Client: What is the target, and where does the antibody sit?

Consultant: It is cellulose synthase operon protein C from Gammaproteobacteria, possibly just one domain. The site is a mostly helical surface with a short loop, mixing charged, polar and hydrophobic side chains. All structures and outcomes here are computed, and none has been tested experimentally.

Client: The target sequence is: MSARQDDSEAVGALGQAYSQRGDRARAVAQFEKALAMAPHSSSRDKWESLLKVNRYWLLIQQGDAALKANNLAQAERFYQQARAVDNTDSYAVLGLGGCGDGAQR

The starting heavy and light variable domains are: VH: EVQLVESGGGLVQPGGSLRLSCATSGFTFSDYGLSWVRQPPGKALEWLGFIRSTAFGGTTEYSASVKGRFSISRDNSQSILYLQMNTLRAEDSATYYCARINREQPAFDYWGQGTSVTVSS VL: DIVMTQSPSSLAVSAGEKVTMSCKSSQSFSKSSLLYMNLAWYQQKPGQSPKLLIYWALLQYSGVPDRFTGSGSGTDFTLTINGVQAEDLAVYYCKQHGSGITFGGGTKLELK

Predicted structure:
Amino acid sequence: MSARQDDSEAVGALGQAYSQRGDRARAVAQFEKALAMAPHSSSRDKWESLLKVNRYWLLIQQGDAALKANNLAQAERFYQQARAVDNTDSYAVLGLGGCGDGAQR
Amino acid sequence: EVQLVESGGGLVQPGGSLRLSCATSGFTFSDYGLSWVRQPPGKALEWLGFIRSTAFGGTTEYSASVKGRFSISRDNSQSILYLQMNTLRAEDSATYYCARINREQPAFDYWGQGTSVTVSS
Amino acid sequence: DIVMTQSPSSLAVSAGEKVTMSCKSSQSFSKSSLLYMNLAWYQQKPGQSPKLLIYWALLQYSGVPDRFTGSGSGTDFTLTINGVQAEDLAVYYCKQHGSGITFGGGTKLELK
Repeated sequence: MSARQDDSEAVGALGQAYSQRGDRARAVAQFEKALAMAPHSSSRDKWESLLKVNRYWLLIQQGDAALKANNLAQAERFYQQARAVDNTDSYAVLGLGGCGDGAQR
Repeated sequence: EVQLVESGGGLVQPGGSLRLSCATSGFTFSDYGLSWVRQPPGKALEWLGFIRSTAFGGTTEYSASVKGRFSISRDNSQSILYLQMNTLRAEDSATYYCARINREQPAFDYWGQGTSVTVSS
Repeated sequence: DIVMTQSPSSLAVSAGEKVTMSCKSSQSFSKSSLLYMNLAWYQQKPGQSPKLLIYWALLQYSGVPDRFTGSGSGTDFTLTINGVQAEDLAVYYCKQHGSGITFGGGTKLELK
């Protein structure tokens, strides 16, 4: 029995629920799985966009955790990886600036 | 649980000054950026400016329409946000709202009920 | 400065109908498809302050009914209400925060 469109939509919906709860790692895993199951789905553009946004915020969360743990070198590496995902200052206007690498204004 | 309450609105003459307050409760105030937004009667929302959380330096940004005339400050010990409005004009007449900035769901997630400002001779 | 244009300015519909309203930016406010990070939708019922509906252009905020959905790409964004109810009578605003912060002019929804 092959993977079906309905199965991939359920996986994508779970990814969306993890996004809404702030669980970036699980959201990324679900969107990767949905795209692998149904790469030509009518939902593909939505899943790709949410995957990219959740990857960005996962890296920001990891940088923030490293900062809280006083590991500045590790925090900088995570923020630089986030900048590689999106090199615009797309969230700094809302009070997110000042983290010192990819989260510029 | 989260509450924002604006006060200090009223009638003021053109060229005058007014300070609005936004008293907050139900969250750790210093962890959040906050924004001022106004709405003239019957018109659209207009963003005025925001102030960042302490972790992001407490710095401010302003819209072009109020930059130089308005200033935003915060008192983290009392959990109060302020808007100082100087050189008021008739077009500044509006309901003024404060709003909390959600960082991870980037938007204004909680709003006060607003305070009315009327600039008239 | 980025102008957010909402259309229509107002509309009247019957309960249970599907409603679609538009929000268009005058230019892109992102160099990448992360545009979705930078758009939110708000509902303002008569006499009330705004309430957050949609963030990242796509996701319902906590407590927002499933009938509200966001979509869009590039410079074109849409809010859809699947099965309008009486409590949905409001003005709806989009807001961008990718390059400064700008609200759209609003779309007023009325029930026939």

Numbering runs sequentially along each chain. The first step is light Gln60Arg, where the glutamine hydrogen-bonds to target Gln20 through both backbone and side chain. By your best estimate, does it strengthen, weaken or preserve binding?

Consultant: Weakens it greatly, by this estimate. No reliable binding mode emerges. A longer, charged side chain probably cannot reproduce the pairing between neutral amides. The starting design remains the running best.

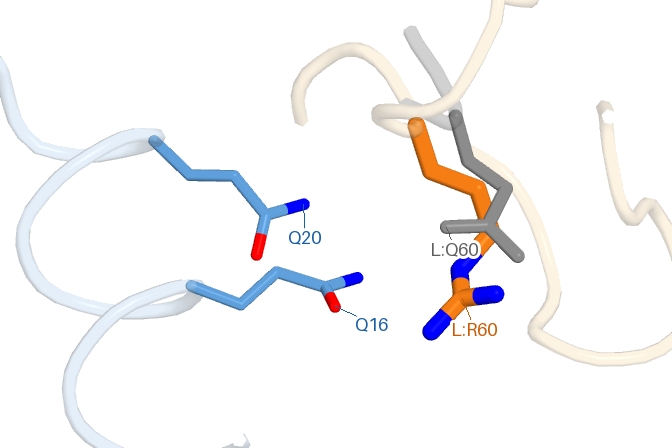
Light Gln60Arg near target Gln16 and Gln20, with the old side chain gray, the new one orange and target residues blue. Here and below, any dashes link polar atoms that lie close in one sampled model; the text counts only contacts that most of the models share.

Client: Light Asn38Arg changes a CDR-L1 residue that only grazes target Ser90. Is that favourable or unfavourable?

Consultant: Favourable in the prediction, and it becomes the running best. Arg38 forms a salt bridge with target Asp86, while light Leu35 gains contact with target Thr88 and light Met37 with target Ser49. Arginine seems to supply the reach and charge this acidic loop suits.

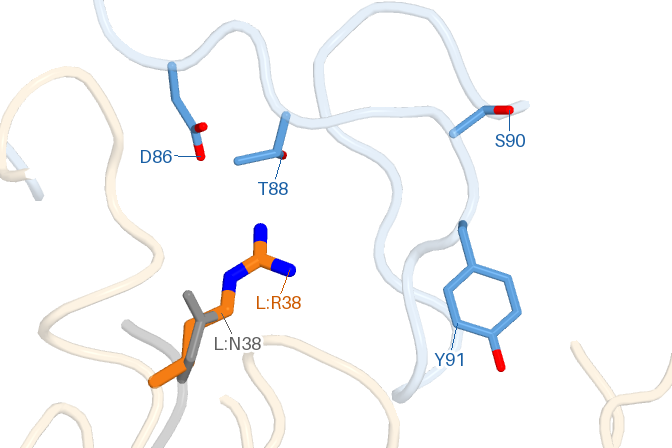
Light Asn38Arg with target Asp86, Thr88, Ser90 and Tyr91.

Client: Light Arg38Thr replaces that partner of target Asp86. Does binding go up, down or stay flat?

Consultant: Down, as modelled, so arginine stays. Threonine merely brushes target Ser90, much as asparagine did, and light Leu35 leaves target Thr88. New contacts with target Tyr91 apparently cannot make up for the salt bridge.

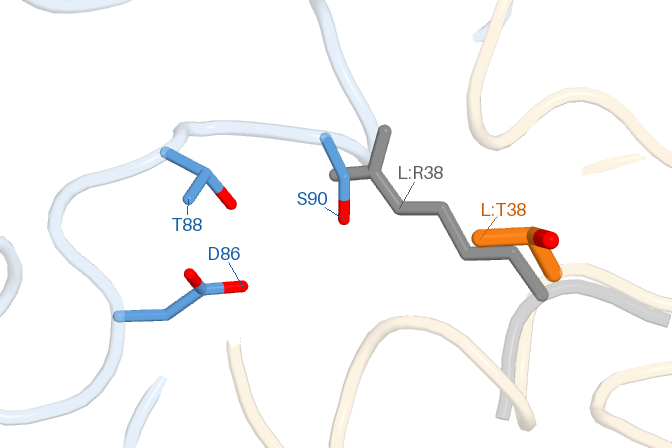
Light Arg38Thr with target Asp86, Thr88 and Ser90.

Client: What is your estimate for light Leu35Tyr, where the leucine rests against target Thr88?

Consultant: It weakens predicted binding considerably and is dropped. Tyrosine still meets Thr88, and although light Leu58 loses target Lys46, the contacts do not explain so large a fall.

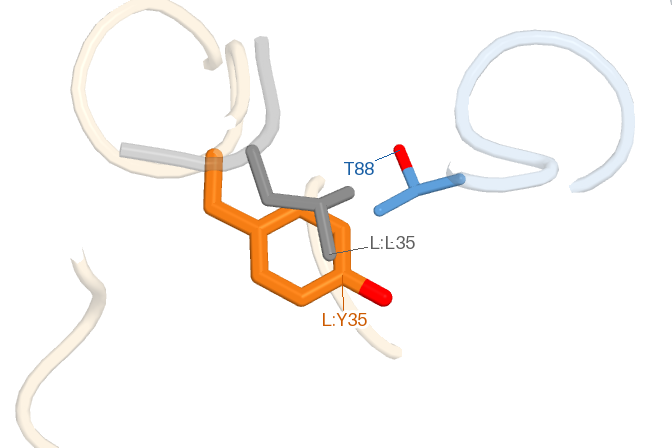
Light Leu35Tyr beside target Thr88.

Client: Take heavy Glu104Leu + light Ser32Trp. The glutamate forms a salt bridge with target Arg24 and lies against target Trp57; the serine skims target Lys52 and Val85. Favourable or unfavourable?

Consultant: Strongly unfavourable in the model, which finds no dependable pose, so neither is kept. Lost charge pairing or the tryptophan's bulk could be responsible; this step cannot separate them.

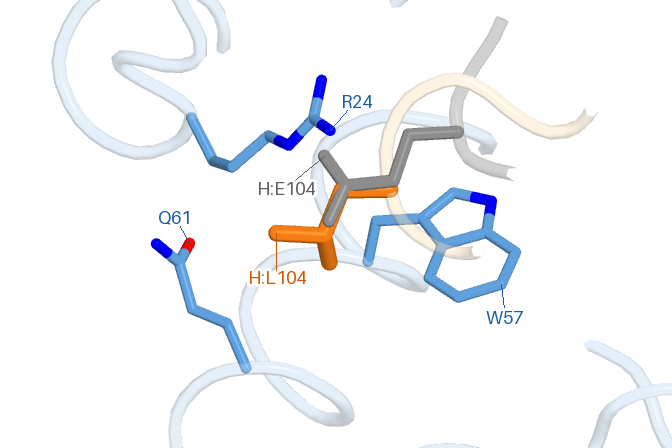
Heavy Glu104Leu with target Arg24, Trp57 and Gln61.

Client: In light Tyr55His + light Leu59Ile, the framework tyrosine lightly contacts target Ser19 and Gln20, and the leucine sits against target Gln16 and Leu50. Up, down or flat?

Consultant: Far down, by prediction, with no convincing placement of the antibody. Both are discarded. A smaller, more polar ring or branching nearer the backbone might disturb the fit around CDR-L2.

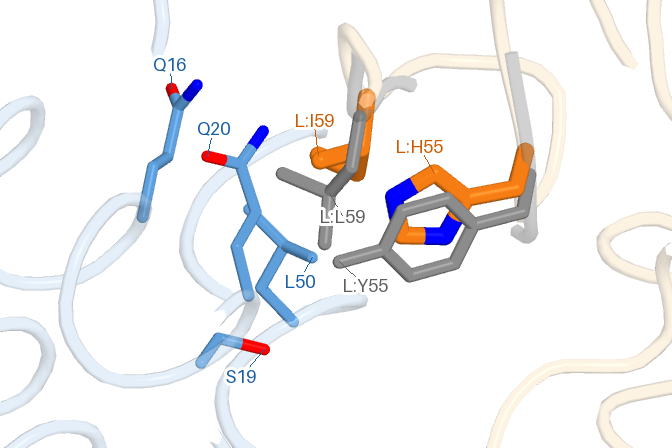
Light Tyr55His + light Leu59Ile with target Gln16, Ser19, Gln20 and Leu50.

Client: Next is heavy Phe56Asp + light Leu34Pro. The phenylalanine touches target Asp101, and the leucine nestles among target Lys52, Val53, Tyr56 and Asp86. Does this strengthen, weaken or preserve binding?

Consultant: Weakens it sharply, by this estimate, and the running best stands. The antibody shifts, proline retains only Lys52, and aspartate hardly reaches target Gly95 and Leu96. The salt bridge to target Arg24 and a hydrogen bond to target Gln20 disappear. Proline may distort the loop, or the added charge may fit poorly.

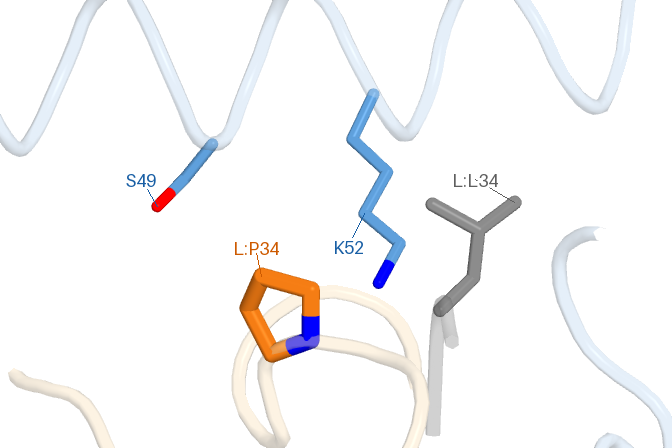
Light Leu34Pro with target Ser49 and Lys52, the old binder laid onto the new pose.

Client: Is light Lys31Glu favourable or unfavourable? The lysine's backbone hydrogen-bonds to target Lys52.

Consultant: Unfavourable, as computed, so lysine stays. Glutamate makes no lasting target contact. Since the original bond uses the backbone, the charge reversal may act indirectly by altering how the loop sits.

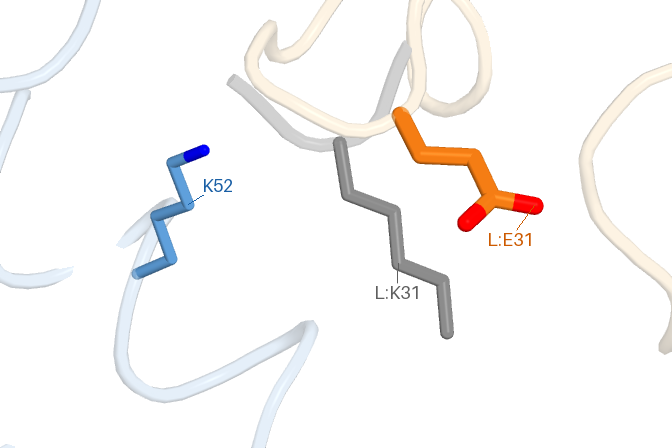
Light Lys31Glu near target Lys52.

Client: Consider heavy Ile101Ser + light Trp56Glu. The isoleucine has no consistent contact, while the tryptophan lies against target Val53 and Trp57. Up, down or flat?

Consultant: Down in the prediction, and neither carries forward. The pose moves, serine grazes target Leu94, and glutamate only skims target Ser19 and Val53. Light Gln60 also loses a hydrogen bond to target Gln20. A carboxylate is plausibly poor cover for this hydrophobic patch, though the serine may contribute.

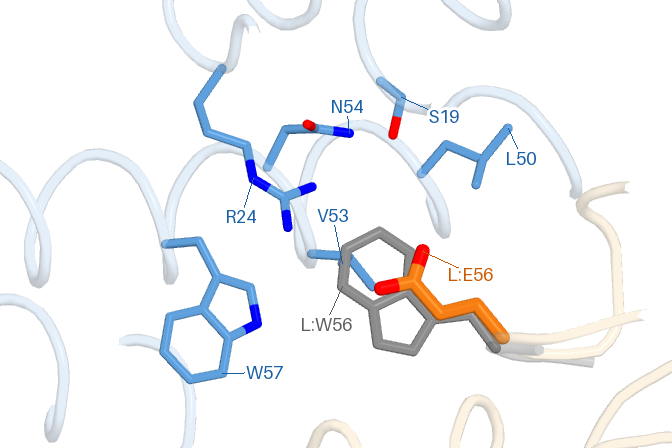
Light Trp56Glu with target Ser19, Arg24, Leu50, Val53, Asn54 and Trp57.

Client: What is your estimate for light Leu34Asn + light Tyr55His? The leucine contacts target Lys52, Val53, Tyr56 and Asp86, and the tyrosine brushes target Ser19 and Gln20.

Consultant: Predicted binding weakens greatly, no trustworthy pose remains, and both are dropped. Histidine now features in two such results, but never alone, and asparagine also removes hydrophobic packing. Either could be the cause.

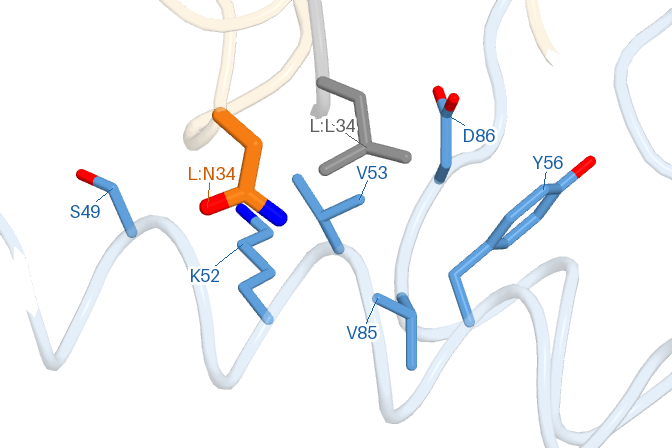
Light Leu34Asn with target Ser49, Lys52, Val53, Tyr56, Val85 and Asp86, the variant laid onto the earlier design's pose.

Client: Now heavy Glu104Leu comes alone, replacing the partner of target Arg24 and Trp57. Favourable or unfavourable?

Consultant: Very unfavourable, as modelled, and again the complex has no reliable arrangement. This edit suffices without light Ser32Trp. Leucine could cover an aromatic ring but cannot pair with arginine, so the negative charge probably matters. Glutamate stays.

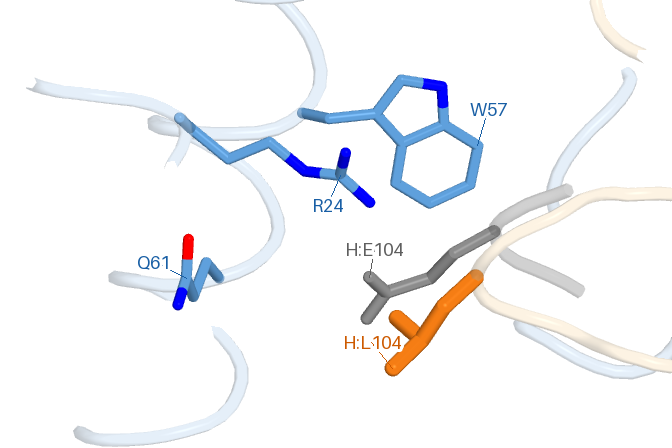
Heavy Glu104Leu beside target Arg24, Trp57 and Gln61.

Client: Light Ser33Leu changes a residue whose backbone hydrogen-bonds to target Lys52. Up, down or flat?

Consultant: Down, by prediction, so serine stays. Leucine finds no stable partner, light Leu35 loses target Thr88, and heavy Phe50 and light Ile101 lose target Val93. A small polar residue may better support this loop's shape.

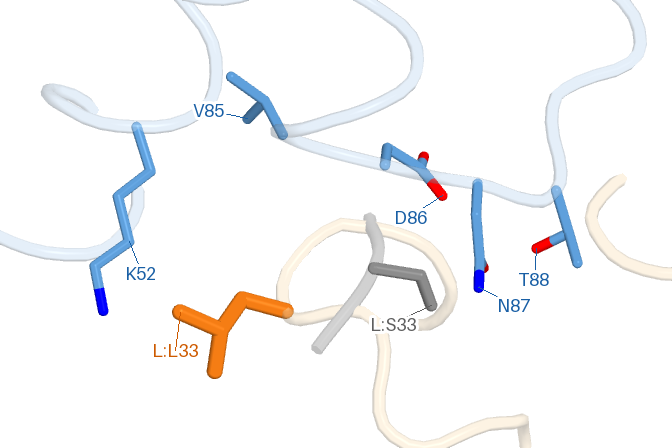
Light Ser33Leu with target Lys52, Val85, Asp86, Asn87 and Thr88.

Client: In heavy Ala55Lys + heavy Pro106Tyr, neither original residue holds a steady target contact. Does the pair strengthen, weaken or preserve binding?

Consultant: Strengthens it greatly, by this estimate, giving a new running best. Lysine forms a salt bridge with target Asp64, and both packs against and hydrogen-bonds to target Tyr91. Tyrosine lies against target Trp57 and Asp89, hydrogen-bonding to the latter. The pose shifts, giving up target Val93 and Lys46 while heavy Arg103 and light Arg38 reach Asp89. Both new side chains seem to complement this acidic, aromatic surface, so neither gets sole credit.

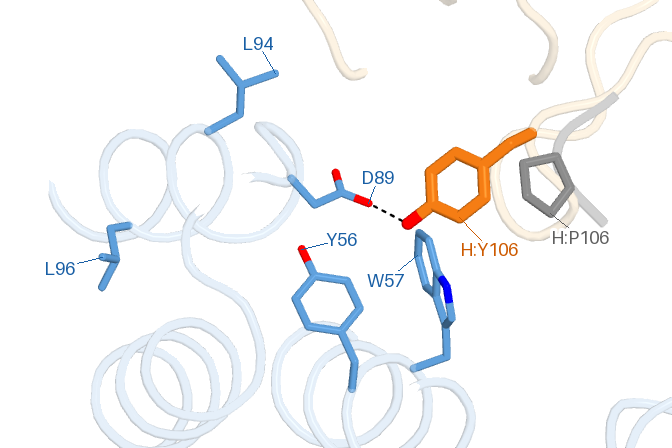
Heavy Pro106Tyr with target Tyr56, Trp57, Asp89, Leu94 and Leu96.

Client: Take heavy Phe56Tyr + light Tyr36Phe. The phenylalanine now rests on target Tyr91 and Leu94; the tyrosine contacts and hydrogen-bonds to target Ser49. Favourable or unfavourable?

Consultant: Neither; it looks neutral in the model, and the running best is unchanged. Both rings keep their packing, though the bond to Ser49 goes. Heavy Arg103 switches its salt bridge from target Asp89 to Asp64. The hydroxyls may matter little, or the changes may cancel.

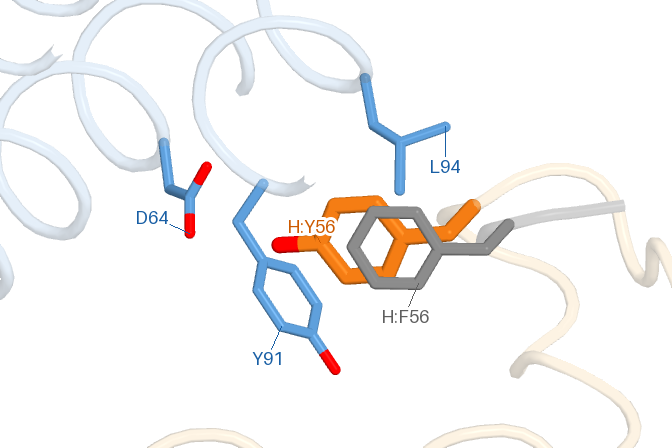
Heavy Phe56Tyr with target Asp64, Tyr91 and Leu94.

Client: Next is heavy Arg103Asn + light Leu34Thr. The arginine pairs with target Asp89, hydrogen-bonds to target Ser90 and touches target Tyr91. The leucine contacts target Lys52, Val53, Tyr56 and Asp86. Up, down or flat?

Consultant: Down, as computed, and neither is kept. The antibody repositions, asparagine just brushes target Trp57, and heavy Tyr106 loses Asp89. Threonine gains hydrogen bonds to Asp86 but leaves target Tyr56. The loosened grip on Asp89 is a plausible cause, though the edits are not separated.

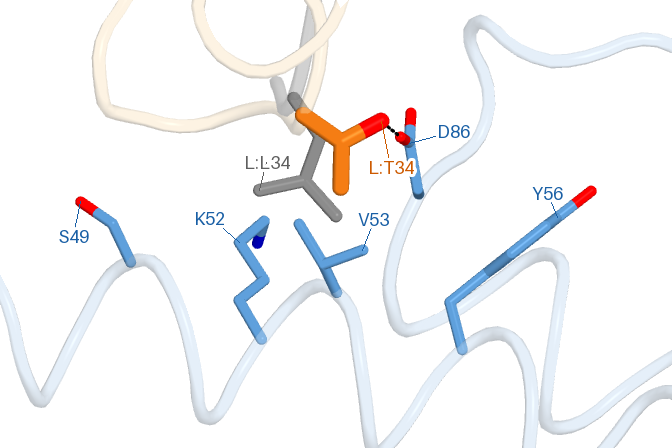
Light Leu34Thr with target Ser49, Lys52, Val53, Tyr56 and Asp86.

Client: What is your estimate for heavy Phe56Leu, at the position against target Tyr91 and Leu94?

Consultant: It strengthens predicted binding and becomes the running best. Leucine keeps both partners, heavy Arg52 gains target Leu94, and light Trp56 gains target Leu50, although heavy Lys55 loses its hydrogen bond to Tyr91. The patch apparently needs no ring, and a smaller hydrophobic group may let the surfaces settle together.

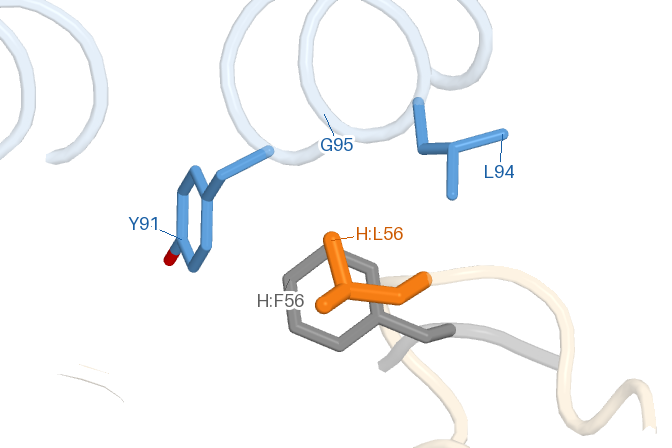
Heavy Phe56Leu with target Tyr91, Leu94 and Gly95.

Client: Which design is best overall?

Consultant: That one, carrying light Asn38Arg + heavy Ala55Lys + heavy Phe56Leu + heavy Pro106Tyr. Its interface is confidently modelled, and its predicted binding is far better than at the start. Its sequences are: VH: EVQLVESGGGLVQPGGSLRLSCATSGFTFSDYGLSWVRQPPGKALEWLGFIRSTKLGGTTEYSASVKGRFSISRDNSQSILYLQMNTLRAEDSATYYCARINREQYAFDYWGQGTSVTVSS VL: DIVMTQSPSSLAVSAGEKVTMSCKSSQSFSKSSLLYMRLAWYQQKPGQSPKLLIYWALLQYSGVPDRFTGSGSGTDFTLTINGVQAEDLAVYYCKQHGSGITFGGGTKLELK

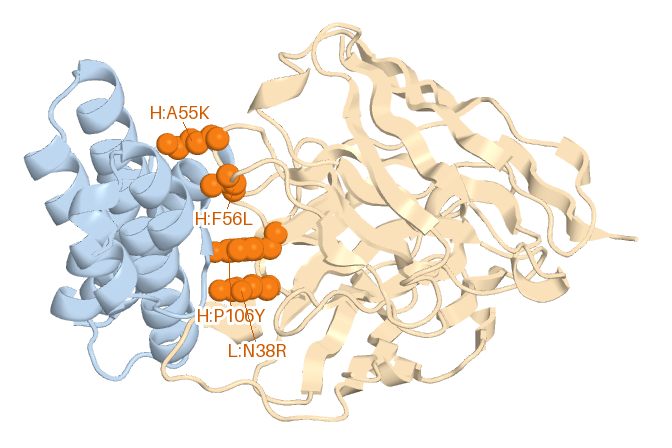
The whole final complex, with the target pale blue, the binder pale orange and side chains differing from the start as orange spheres.

Client: What does this target want from a binder?

Consultant: The predictions favour long side chains of complementary charge: light Arg38 for target Asp86 and Asp89, heavy Arg103 for Asp89, heavy Lys55 for target Asp64, and heavy Glu104 for target Arg24. The single edits at light 38 and heavy 104 give the clearest evidence.

They also favour well-sized hydrophobic groups: heavy Leu56 on target Tyr91 and Leu94, light Leu34 by target Lys52 and Val53, and light Trp56 over target Leu50 and Val53. Heavy Tyr106 offers a ring and a hydroxyl to target Trp57 and Asp89, while light Gln60 supplies a neutral amide for target Gln20.

They argue against removing those charges, enlarging light Ser33 or Leu35, reversing the charge at light 31, or putting arginine at light 60. Polar residues or proline at light 34, histidine at light 55, and acids at position 56 of either chain also look unpromising, although those appear only alongside other edits.